# Fitting a helical minibinder to CheY

The starting design is a 69-residue minibinder that lays two helices against the response receiver CheY from Geobacteraceae. All structures and binding effects described here are computed, and none has been measured.

Target sequence: MEPARNPAKSINILFVEDDRYARELIPLMISNKFPGVAIILADNGESGLELCRANEFDIVITDINMPDMDGIRMAGEIRGLKPDAKIIVMSGYSEKCYFDQLQDIGITDYILKPVDTKLLFLAIGKFIDQVMLKRHRPAVIN

Starting binder sequence: SKEERERREKEEKLKRIISLFYPILKKNPKNYKKLFKALVPYAKKQVKGNPKAWKFAKKLLKKLKRELQ

Folding the sequences together gives this model.
């Protein structure tokens, strides 16, 4: 079976994280695992939202515990702006009270810190596959 | 115990993170100092409040440093 013709565009990932060390290290792990993705960084929720308004992202990875903005609120606003965006949420503690709120806005990929790189890479890989499948759908017969 | 299980889970996650940086740092020797300087405080923050887990993480970071010099 032949692969799709002309996959012209990289996968664009927005990574939102206020901790500068995490913001420096985690994108390197992602780029090493998934060569060719484009990762754009935001260091707070407001700048993350502004980037989403101005740009198209296939995958958004966001910390839930940010001082300037409730990460659940941010995820909800991103879902409203970009209904098809694939969203992965990272959380520092067992914040099960947030799990129900995330499900209400259609977010099911929730990863506890310290980040489980197996789970993170599985979620990213799944979403990359979904995005690439959508881009390379065969022609509809009508 | 629950506390020991949670500690081992954090230790395993950190071990995987630190291990992923072996090939990354070998490929990028110019960036070694910068990346290692980020990795130490990152690891410390991930195990905040757990001295045993921090001792474990420090051993892994020392091993990484020796192998990349």
């Amino acid at each position: 079976m032949e692969p799709a013709r002309n996959p012209a565009k990289s996968i664009n990932i927005l990574f939102v994280e206020d901790d500068r060390y995490a913001r420096e290290l985690i994108p390197l792990m992602i780029s090493n695992k998934f060569p060719g993705v484009a990762i754009i960084l935001a260091d707070n929720g407001e700048s993350g939202l502004e980037l989403c308004r101005a740009n198209e992202f296939d995958i958004v990875i966001t910390d839930i515990n940010m001082p300037d903005m409730d990460g659940i609120r941010m995820a909800g606003e991103i879902r409203g702006l970009k209904p098809d965006a694939k969203i992965i949420v990272m959380s520092g503690y067992s914040e099960k009270c947030y799990f129900d709120q995330l499900q209400d806005i259609g977010i099911t990929d929730y990863i506890l810190k310290p980040v489980d790189t197996k789970l993170l890479f599985l979620a990213i890989g799944k979403f990359i596959d979904q995005v690439m499948l959508k881009r390379h759908r065969p022609a509809v017969i009508n | 115990s629950k506390e020991e299980r949670e500690r081992r889970e954090k230790e395993e996650k950190l071990k995987r993170i630190i291990s992923l940086f072996y090939p990354i740092l070998k490929k990028n020797p110019k960036n070694y100092k910068k990346l290692f300087k980020a990795l130490v405080p990152y690891a410390k923050k991930q195990v905040k409040g757990n001295p045993k887990a921090w001792k474990f993480a420090k051993k892994l970071l020392k091993k990484l440093k020796r192998e990349l010099q």

On the binder's first helix, Ile17, Leu20 and Phe21 cover a hydrophobic patch that includes the target's Leu25, Leu28, Met29 and Phe121. On the second, Leu35, Ala38, Leu39 and Tyr42 lie along the target helix bearing Tyr21, Leu25 and Leu28. Binder Arg16, Lys34 and Lys45 form salt bridges with target Asp116, Glu24 and Asp19, respectively.

Each mutant is made from, and compared with, the best design so far, called the template.

## 1. Q46F

Binder Gln46, on the second helix, rests against Pro114 in a target loop. The prediction for Q46F is strongly unfavorable.

The mutant has no reliable docked arrangement, so its contacts cannot be read. Aromatic rings often stack well on proline, but this one may be too bulky or too nonpolar for the site. Gln46 stays.

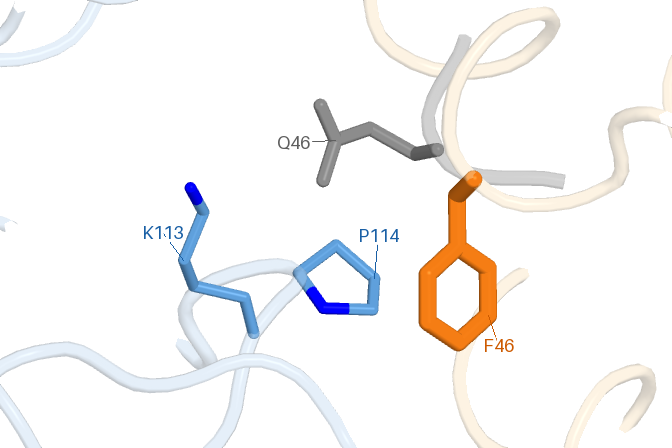
Q46F near target Lys113 and Pro114, with the old side chain in gray, the new one in orange and target residues in blue. Only one of the repeated predictions is pictured each time, with dashes for its possible hydrogen bonds; the description keeps to bonds found in a majority of the models.

## 2. K13Q/F21L

Binder Lys13 lies against target Pro114 and Asp116, while binder Phe21 spans target Leu25, Leu28 and Met29. With both replaced, the binder is predicted to end up binding far worse.

Gln13 hydrogen-bonds to the target backbone at Val115 but leaves Pro114, and Leu21 no longer reaches Leu28. Binder Lys10 and Ile17 also lose their contacts with the loop, although some new packing appears elsewhere. A looser fit on that loop could explain the drop, but the two replacements cannot be judged separately. Neither is kept.

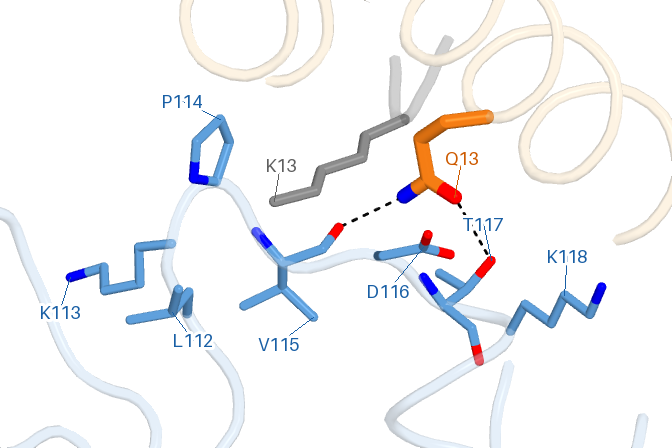
K13Q beside the target stretch from Leu112 to Lys118.

## 3. L39H

Binder Leu39 meets target Leu25 in the hydrophobic middle of the interface. For L39H, the affinity prediction points steeply down.

No convincing complex emerges. Histidine's ring nitrogens need hydrogen-bond partners, which a leucine surface cannot supply, and its flat shape may also fit poorly. The template keeps Leu39.

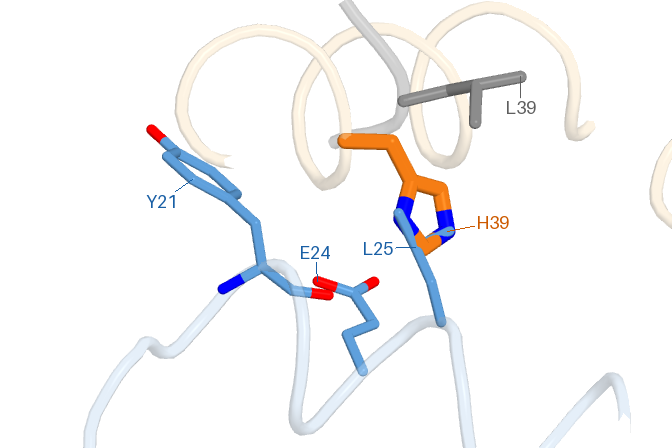
L39H overlaid on the earlier design's pose, with target Tyr21, Glu24 and Leu25.

## 4. I24V

Binder Ile24, on the first helix, touches target Asn32. Shortening it to valine makes the modelled hold on the target much looser.

Just one methyl group is gone, yet the binder's placement becomes uncertain. Isoleucine's extra reach may help close this edge of the interface, though the starting contact hardly explains so large an effect. The replacement is dropped.

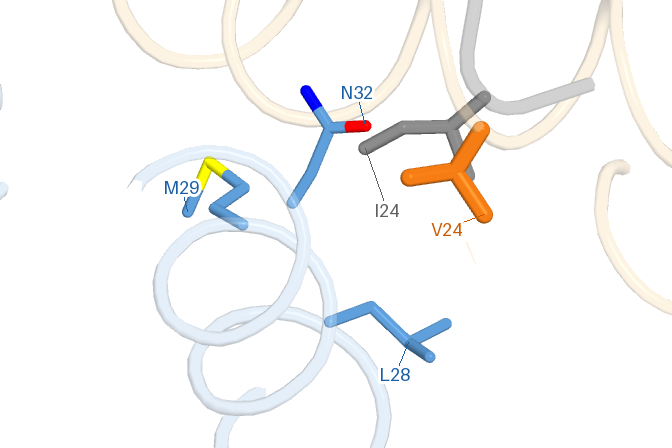
I24V superimposed on the earlier design's pose, near target Leu28, Met29 and Asn32.

## 5. L39W

Here binder Leu39, the partner of target Leu25, becomes tryptophan. Predicted affinity for this mutant falls sharply.

As with histidine, there is no dependable pose. Tryptophan is largely hydrophobic, so polarity alone is unlikely to explain both results. The space probably accommodates rigid rings badly, and Leu39 remains.

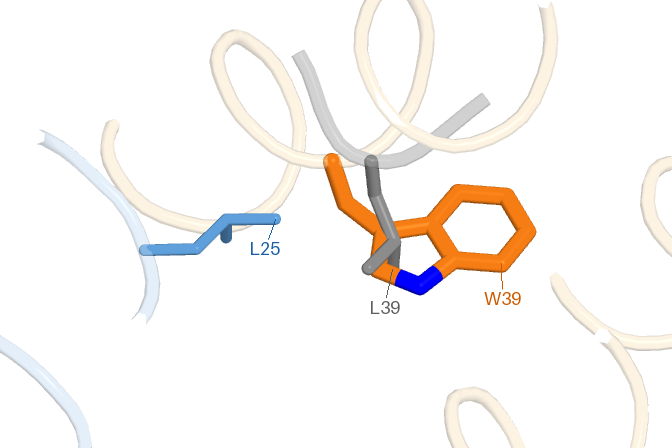
L39W and target Leu25.

## 6. F21Y/K27Y

Binder Phe21 sits on target Leu25, Leu28 and Met29, whereas binder Lys27 only grazes target Asn32. Turning both into tyrosine seems to hurt predicted binding badly.

The model cannot place this mutant with confidence. Pushing a hydroxyl into the hydrophobic patch at position 21 is a plausible cost, but Tyr27 could contribute too. The template is unchanged.

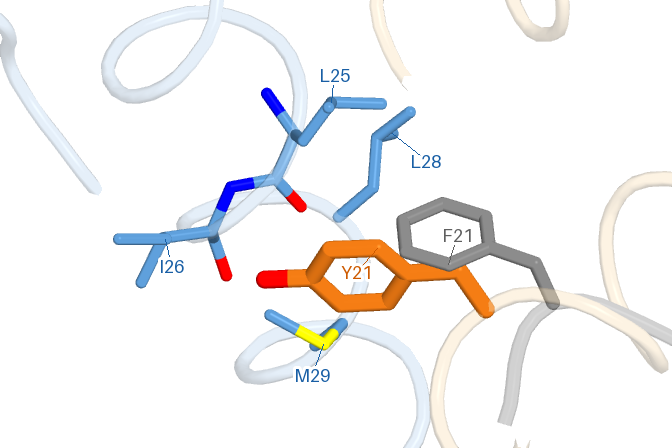
F21Y laid onto the earlier design's pose, facing target Leu25, Ile26, Leu28 and Met29.

## 7. K37L

Binder Lys37 makes only glancing contact with target Tyr21. K37L has essentially no computed effect on binding.

Leucine is just as marginal a neighbor to Tyr21. The position seems too peripheral for a hydrophobic side chain to bury much surface, and the template retains lysine.

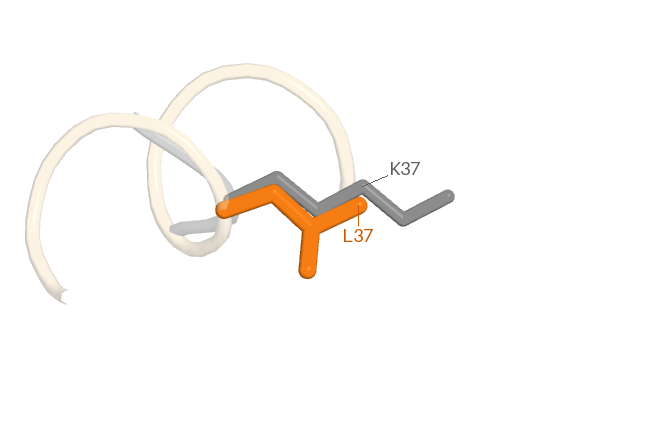
K37L, with no target residue close enough to be drawn.

## 8. K13R/A43F

Binder Lys13 contacts target Pro114 and Asp116, and binder Ala43 has no consistent contact with the target. With K13R/A43F, the binder is expected to bind better.

Arg13 keeps both contacts and adds hydrogen bonds to the target backbone at Lys113 and Pro114. Its guanidinium group offers several donors, well suited to a loop's exposed carbonyls. Binder Arg16 also loses a close approach to the like-charged target Lys118.

Phe43 still makes no steady contact. Arginine is therefore the more obvious explanation, but phenylalanine could act through the binder's fold, and neither is tested alone. Both enter the template.

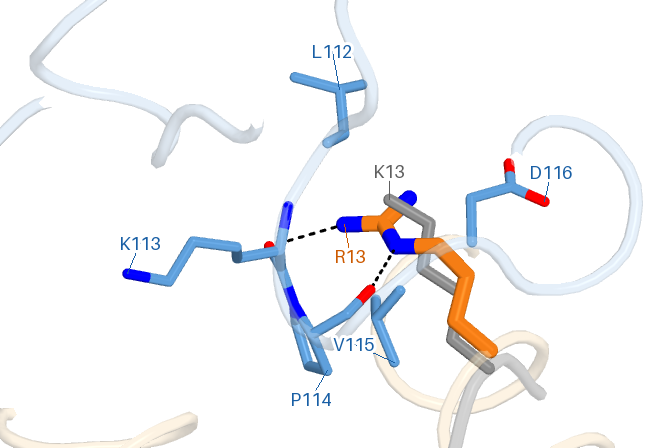
K13R against the target stretch from Leu112 to Asp116, including Lys113 and Pro114.

## 9. Q46E

Binder Gln46, lying against target Pro114, becomes the similarly shaped but negatively charged glutamate. The affinity prediction is roughly flat.

Glu46 keeps the proline contact and forms a salt bridge with target Lys113, while binder Lys45 settles against target Asp19. An exposed ion pair may barely repay the water it displaces, which could explain the lack of gain. Gln46 is retained.

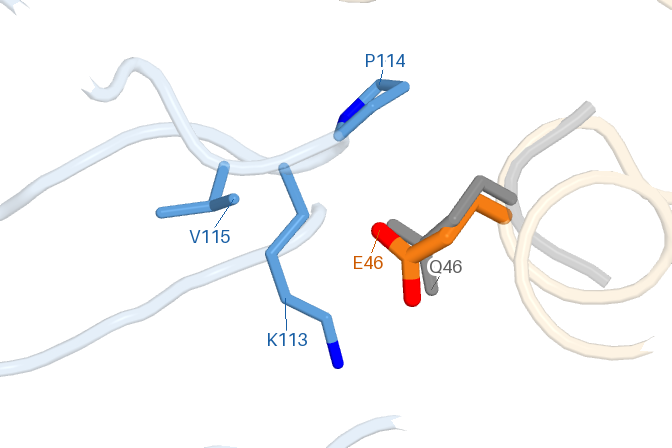
Q46E with target Lys113, Pro114 and Val115.

## 10. L39M

Methionine now replaces binder Leu39 opposite target Leu25. The modelled grip is neither tighter nor looser to any clear degree.

Met39 makes the same contact. Taken with histidine and tryptophan, this suggests that the position suits a medium-sized, nonaromatic hydrophobic side chain. With no gain, the template keeps leucine.

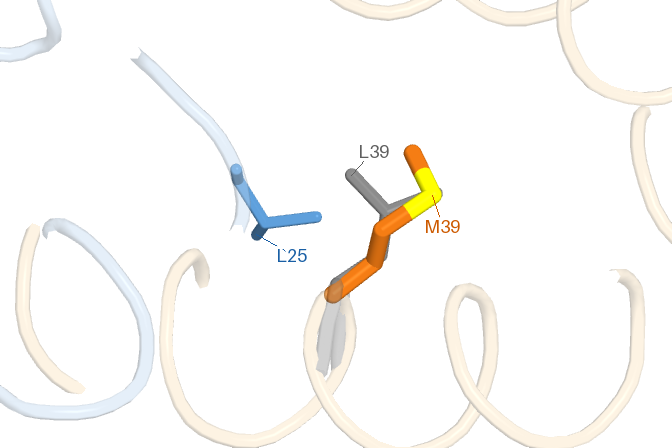
L39M facing target Leu25.

## 11. I17V/L20K

Binder Ile17 touches target Met29 and Val115, and binder Leu20 nestles against target Met29, Thr117 and Phe121. Predicted affinity for I17V/L20K goes down a long way.

Val17 leaves Met29 and lies along the loop from Pro114 to Asp116. Lys20 loses Phe121 and merely brushes its neighbors, including the positively charged target Lys118. Binder Lys10 and Leu14 come off Pro114, and Arg13 gains a backbone hydrogen bond to target Leu112 but leaves Asp116.

Lost hydrophobic cover around Met29 and Phe121 is the likely cost, though each replacement's share is unknown. Both are discarded.

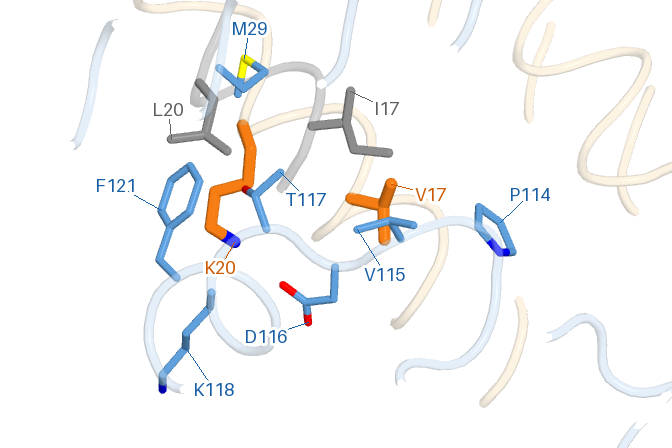
I17V/L20K with target Met29, Phe121 and the stretch from Pro114 to Lys118.

## 12. K45L

Binder Lys45 forms a salt bridge with target Asp19. K45L appears to do serious harm to computed binding.

Leu45 only skims Asp19 and Pro114, and a new contact between binder Tyr42 and target Ile26 does not compensate. Leucine has nothing to offer a carboxylate, so the missing charge partner probably matters. Lys45 stays.

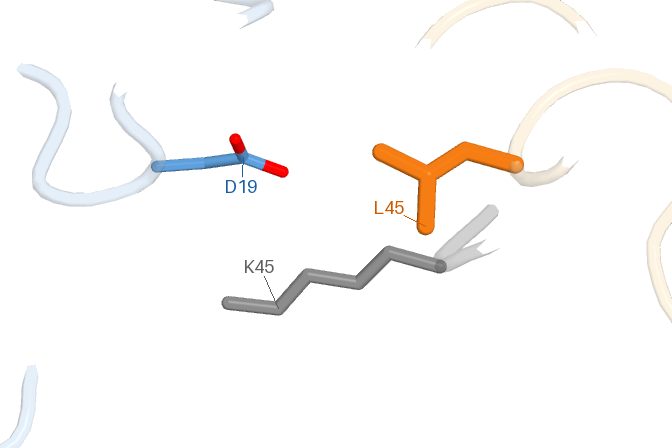
K45L beside target Asp19.

## 13. Y42Q

Binder Tyr42 packs against target Tyr21, Ala22 and Leu25. Y42Q is predicted to be highly unfavorable.

The mutant yields no trustworthy binding pose. Glutamine can form hydrogen bonds, but it lacks the broad ring that probably fills this part of the interface. Tyrosine is kept.

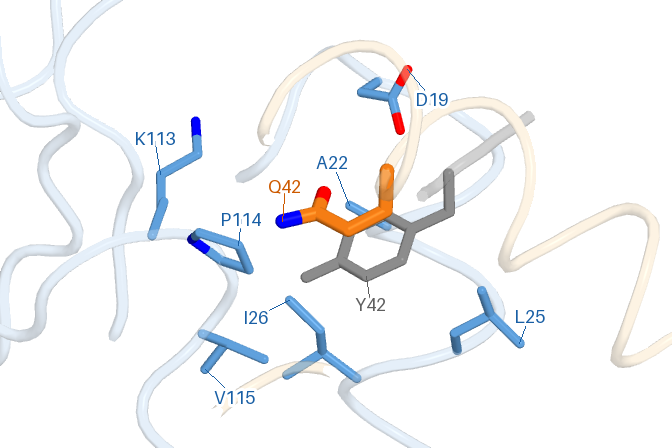
Y42Q overlaid on the earlier design's pose, among target Asp19, Ala22, Leu25, Ile26 and Lys113 to Val115.

## 14. E6N/R16E

In the template, binder Glu6 touches target Tyr93, and binder Arg16 pairs with target Asp116 while resting on Lys118. After both replacements, the binder is predicted to bind about as well as before.

Asn6 has no lasting contact, and Glu16 forms a salt bridge with Lys118 instead of Asp116. Binder Ile17 also slips off target Met29. With opposite charges side by side on the target, position 16 can apparently find a partner either way, although offsetting effects of the two replacements are possible. Neither is carried forward.

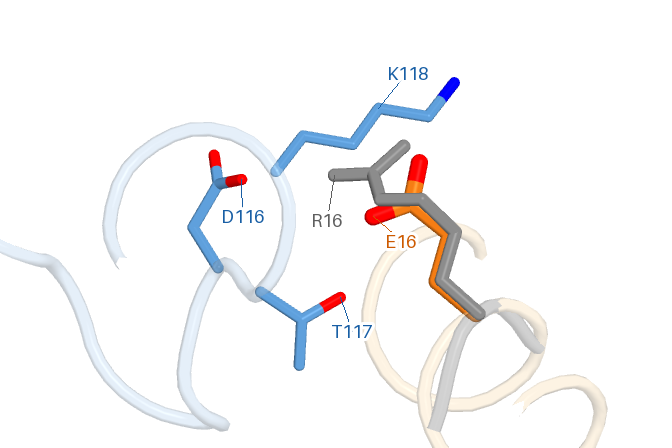
R16E near target Asp116, Thr117 and Lys118.

## 15. F21M

Binder Phe21, which covers target Leu25, Leu28 and Met29, is replaced on its own by methionine. This time the affinity prediction points up.

Met21 retains only the Met29 contact, and binder Ile24 now reaches Met29 too. The contacts alone do not explain the gain, but a flexible, unbranched chain may let the helix seat more comfortably. Leucine and tyrosine were tried here only alongside other replacements, so they give no clean comparison. Met21 joins the template.

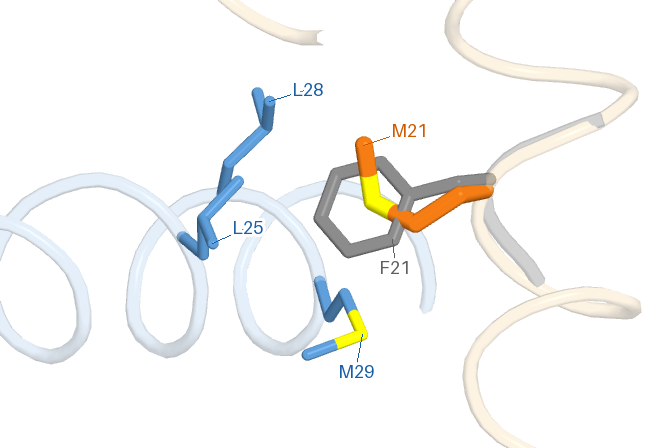
F21M against target Leu25, Leu28 and Met29.

## 16. Q46E

Binder Gln46, still against target Pro114, again becomes glutamate, now in the template carrying Met21. The predicted hold on the target becomes far looser.

No well-defined complex is found, although the same replacement was neutral with Phe21. The contacts do not show why. The two positions may be coupled through the binder's seating, or the prediction may be fragile here. Gln46 remains.

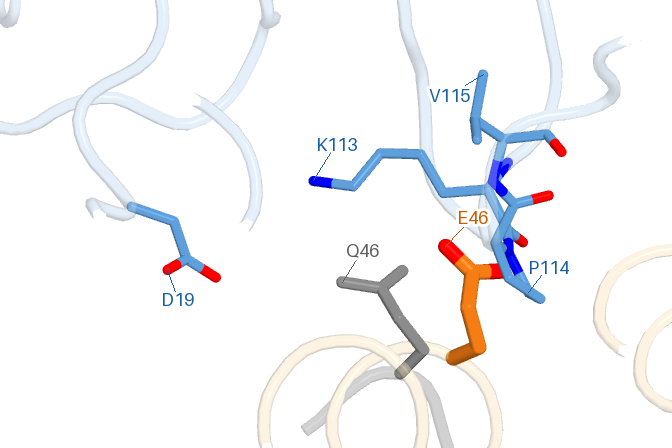
Q46E superimposed on the earlier design's pose, with target Asp19, Lys113, Pro114 and Val115.

## 17. P41H

Binder Pro41 sits within the second helix and touches target Tyr21. Predicted affinity for P41H goes up.

His41 keeps that contact. Binder Ala38 now also packs against Tyr21, and binder Met21 reaches target Leu25, although binder Lys37 comes close to the like-charged target Arg20. Histidine offers a ring to pair with tyrosine, and removing proline restores a backbone hydrogen-bond donor to the helix. Either could account for the gain, and His41 is adopted.

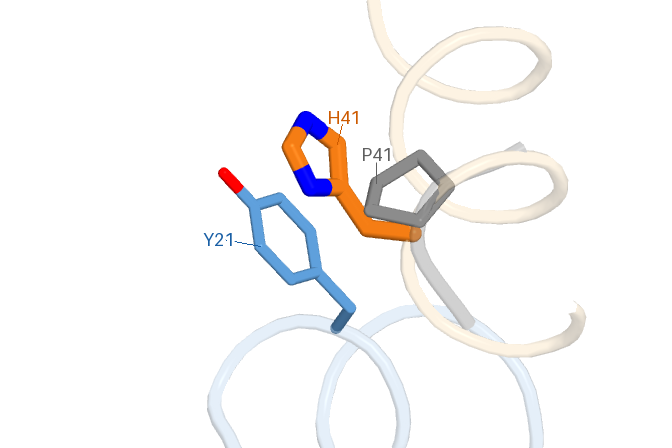
P41H next to target Tyr21.

## What this target wants from a binder

The best design carries K13R/F21M/P41H/A43F. It is predicted to bind far better than the start, with a confidently modelled interface.

Final binder sequence: SKEERERREKEERLKRIISLMYPILKKNPKNYKKLFKALVHYFKKQVKGNPKAWKFAKKLLKKLKRELQ

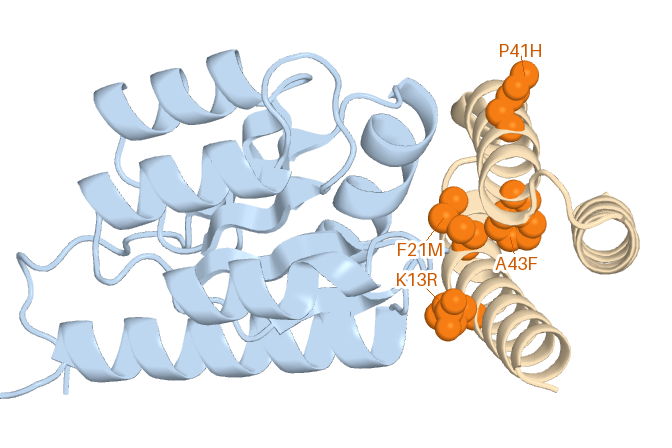
The final complex, with the target in pale blue, the binder in pale orange and side chains that differ from the start as orange spheres.

The predictions favor close hydrophobic cover of target Leu25, Leu28, Met29 and Phe121. On the binder, that means methionine at 21, isoleucine at 24 and leucine or methionine at 39. Ile17 and Leu20 also look worth keeping, although they were only changed together. Tyr42 appears central, and in the final model it both packs on the target and hydrogen-bonds to the backbone of Val115.

Around this core, the predictions favor binder Lys45 opposite target Asp19, binder His41 against target Tyr21 and binder Gln46 on target Pro114. Arginine at 13, introduced together with Phe43, supplies hydrogen bonds to the target's loop backbone and, in the final model, to Tyr93. Binder positions 6, 16 and 37 seem more forgiving.

The modelled results argue against rings at binder position 39, phenylalanine at 46, a shorter side chain at 24, and giving up the ring at 42 or the charge at 45. Glutamate at 46 is neutral at best, and its two outcomes are a reason to recheck a replacement whenever the template changes.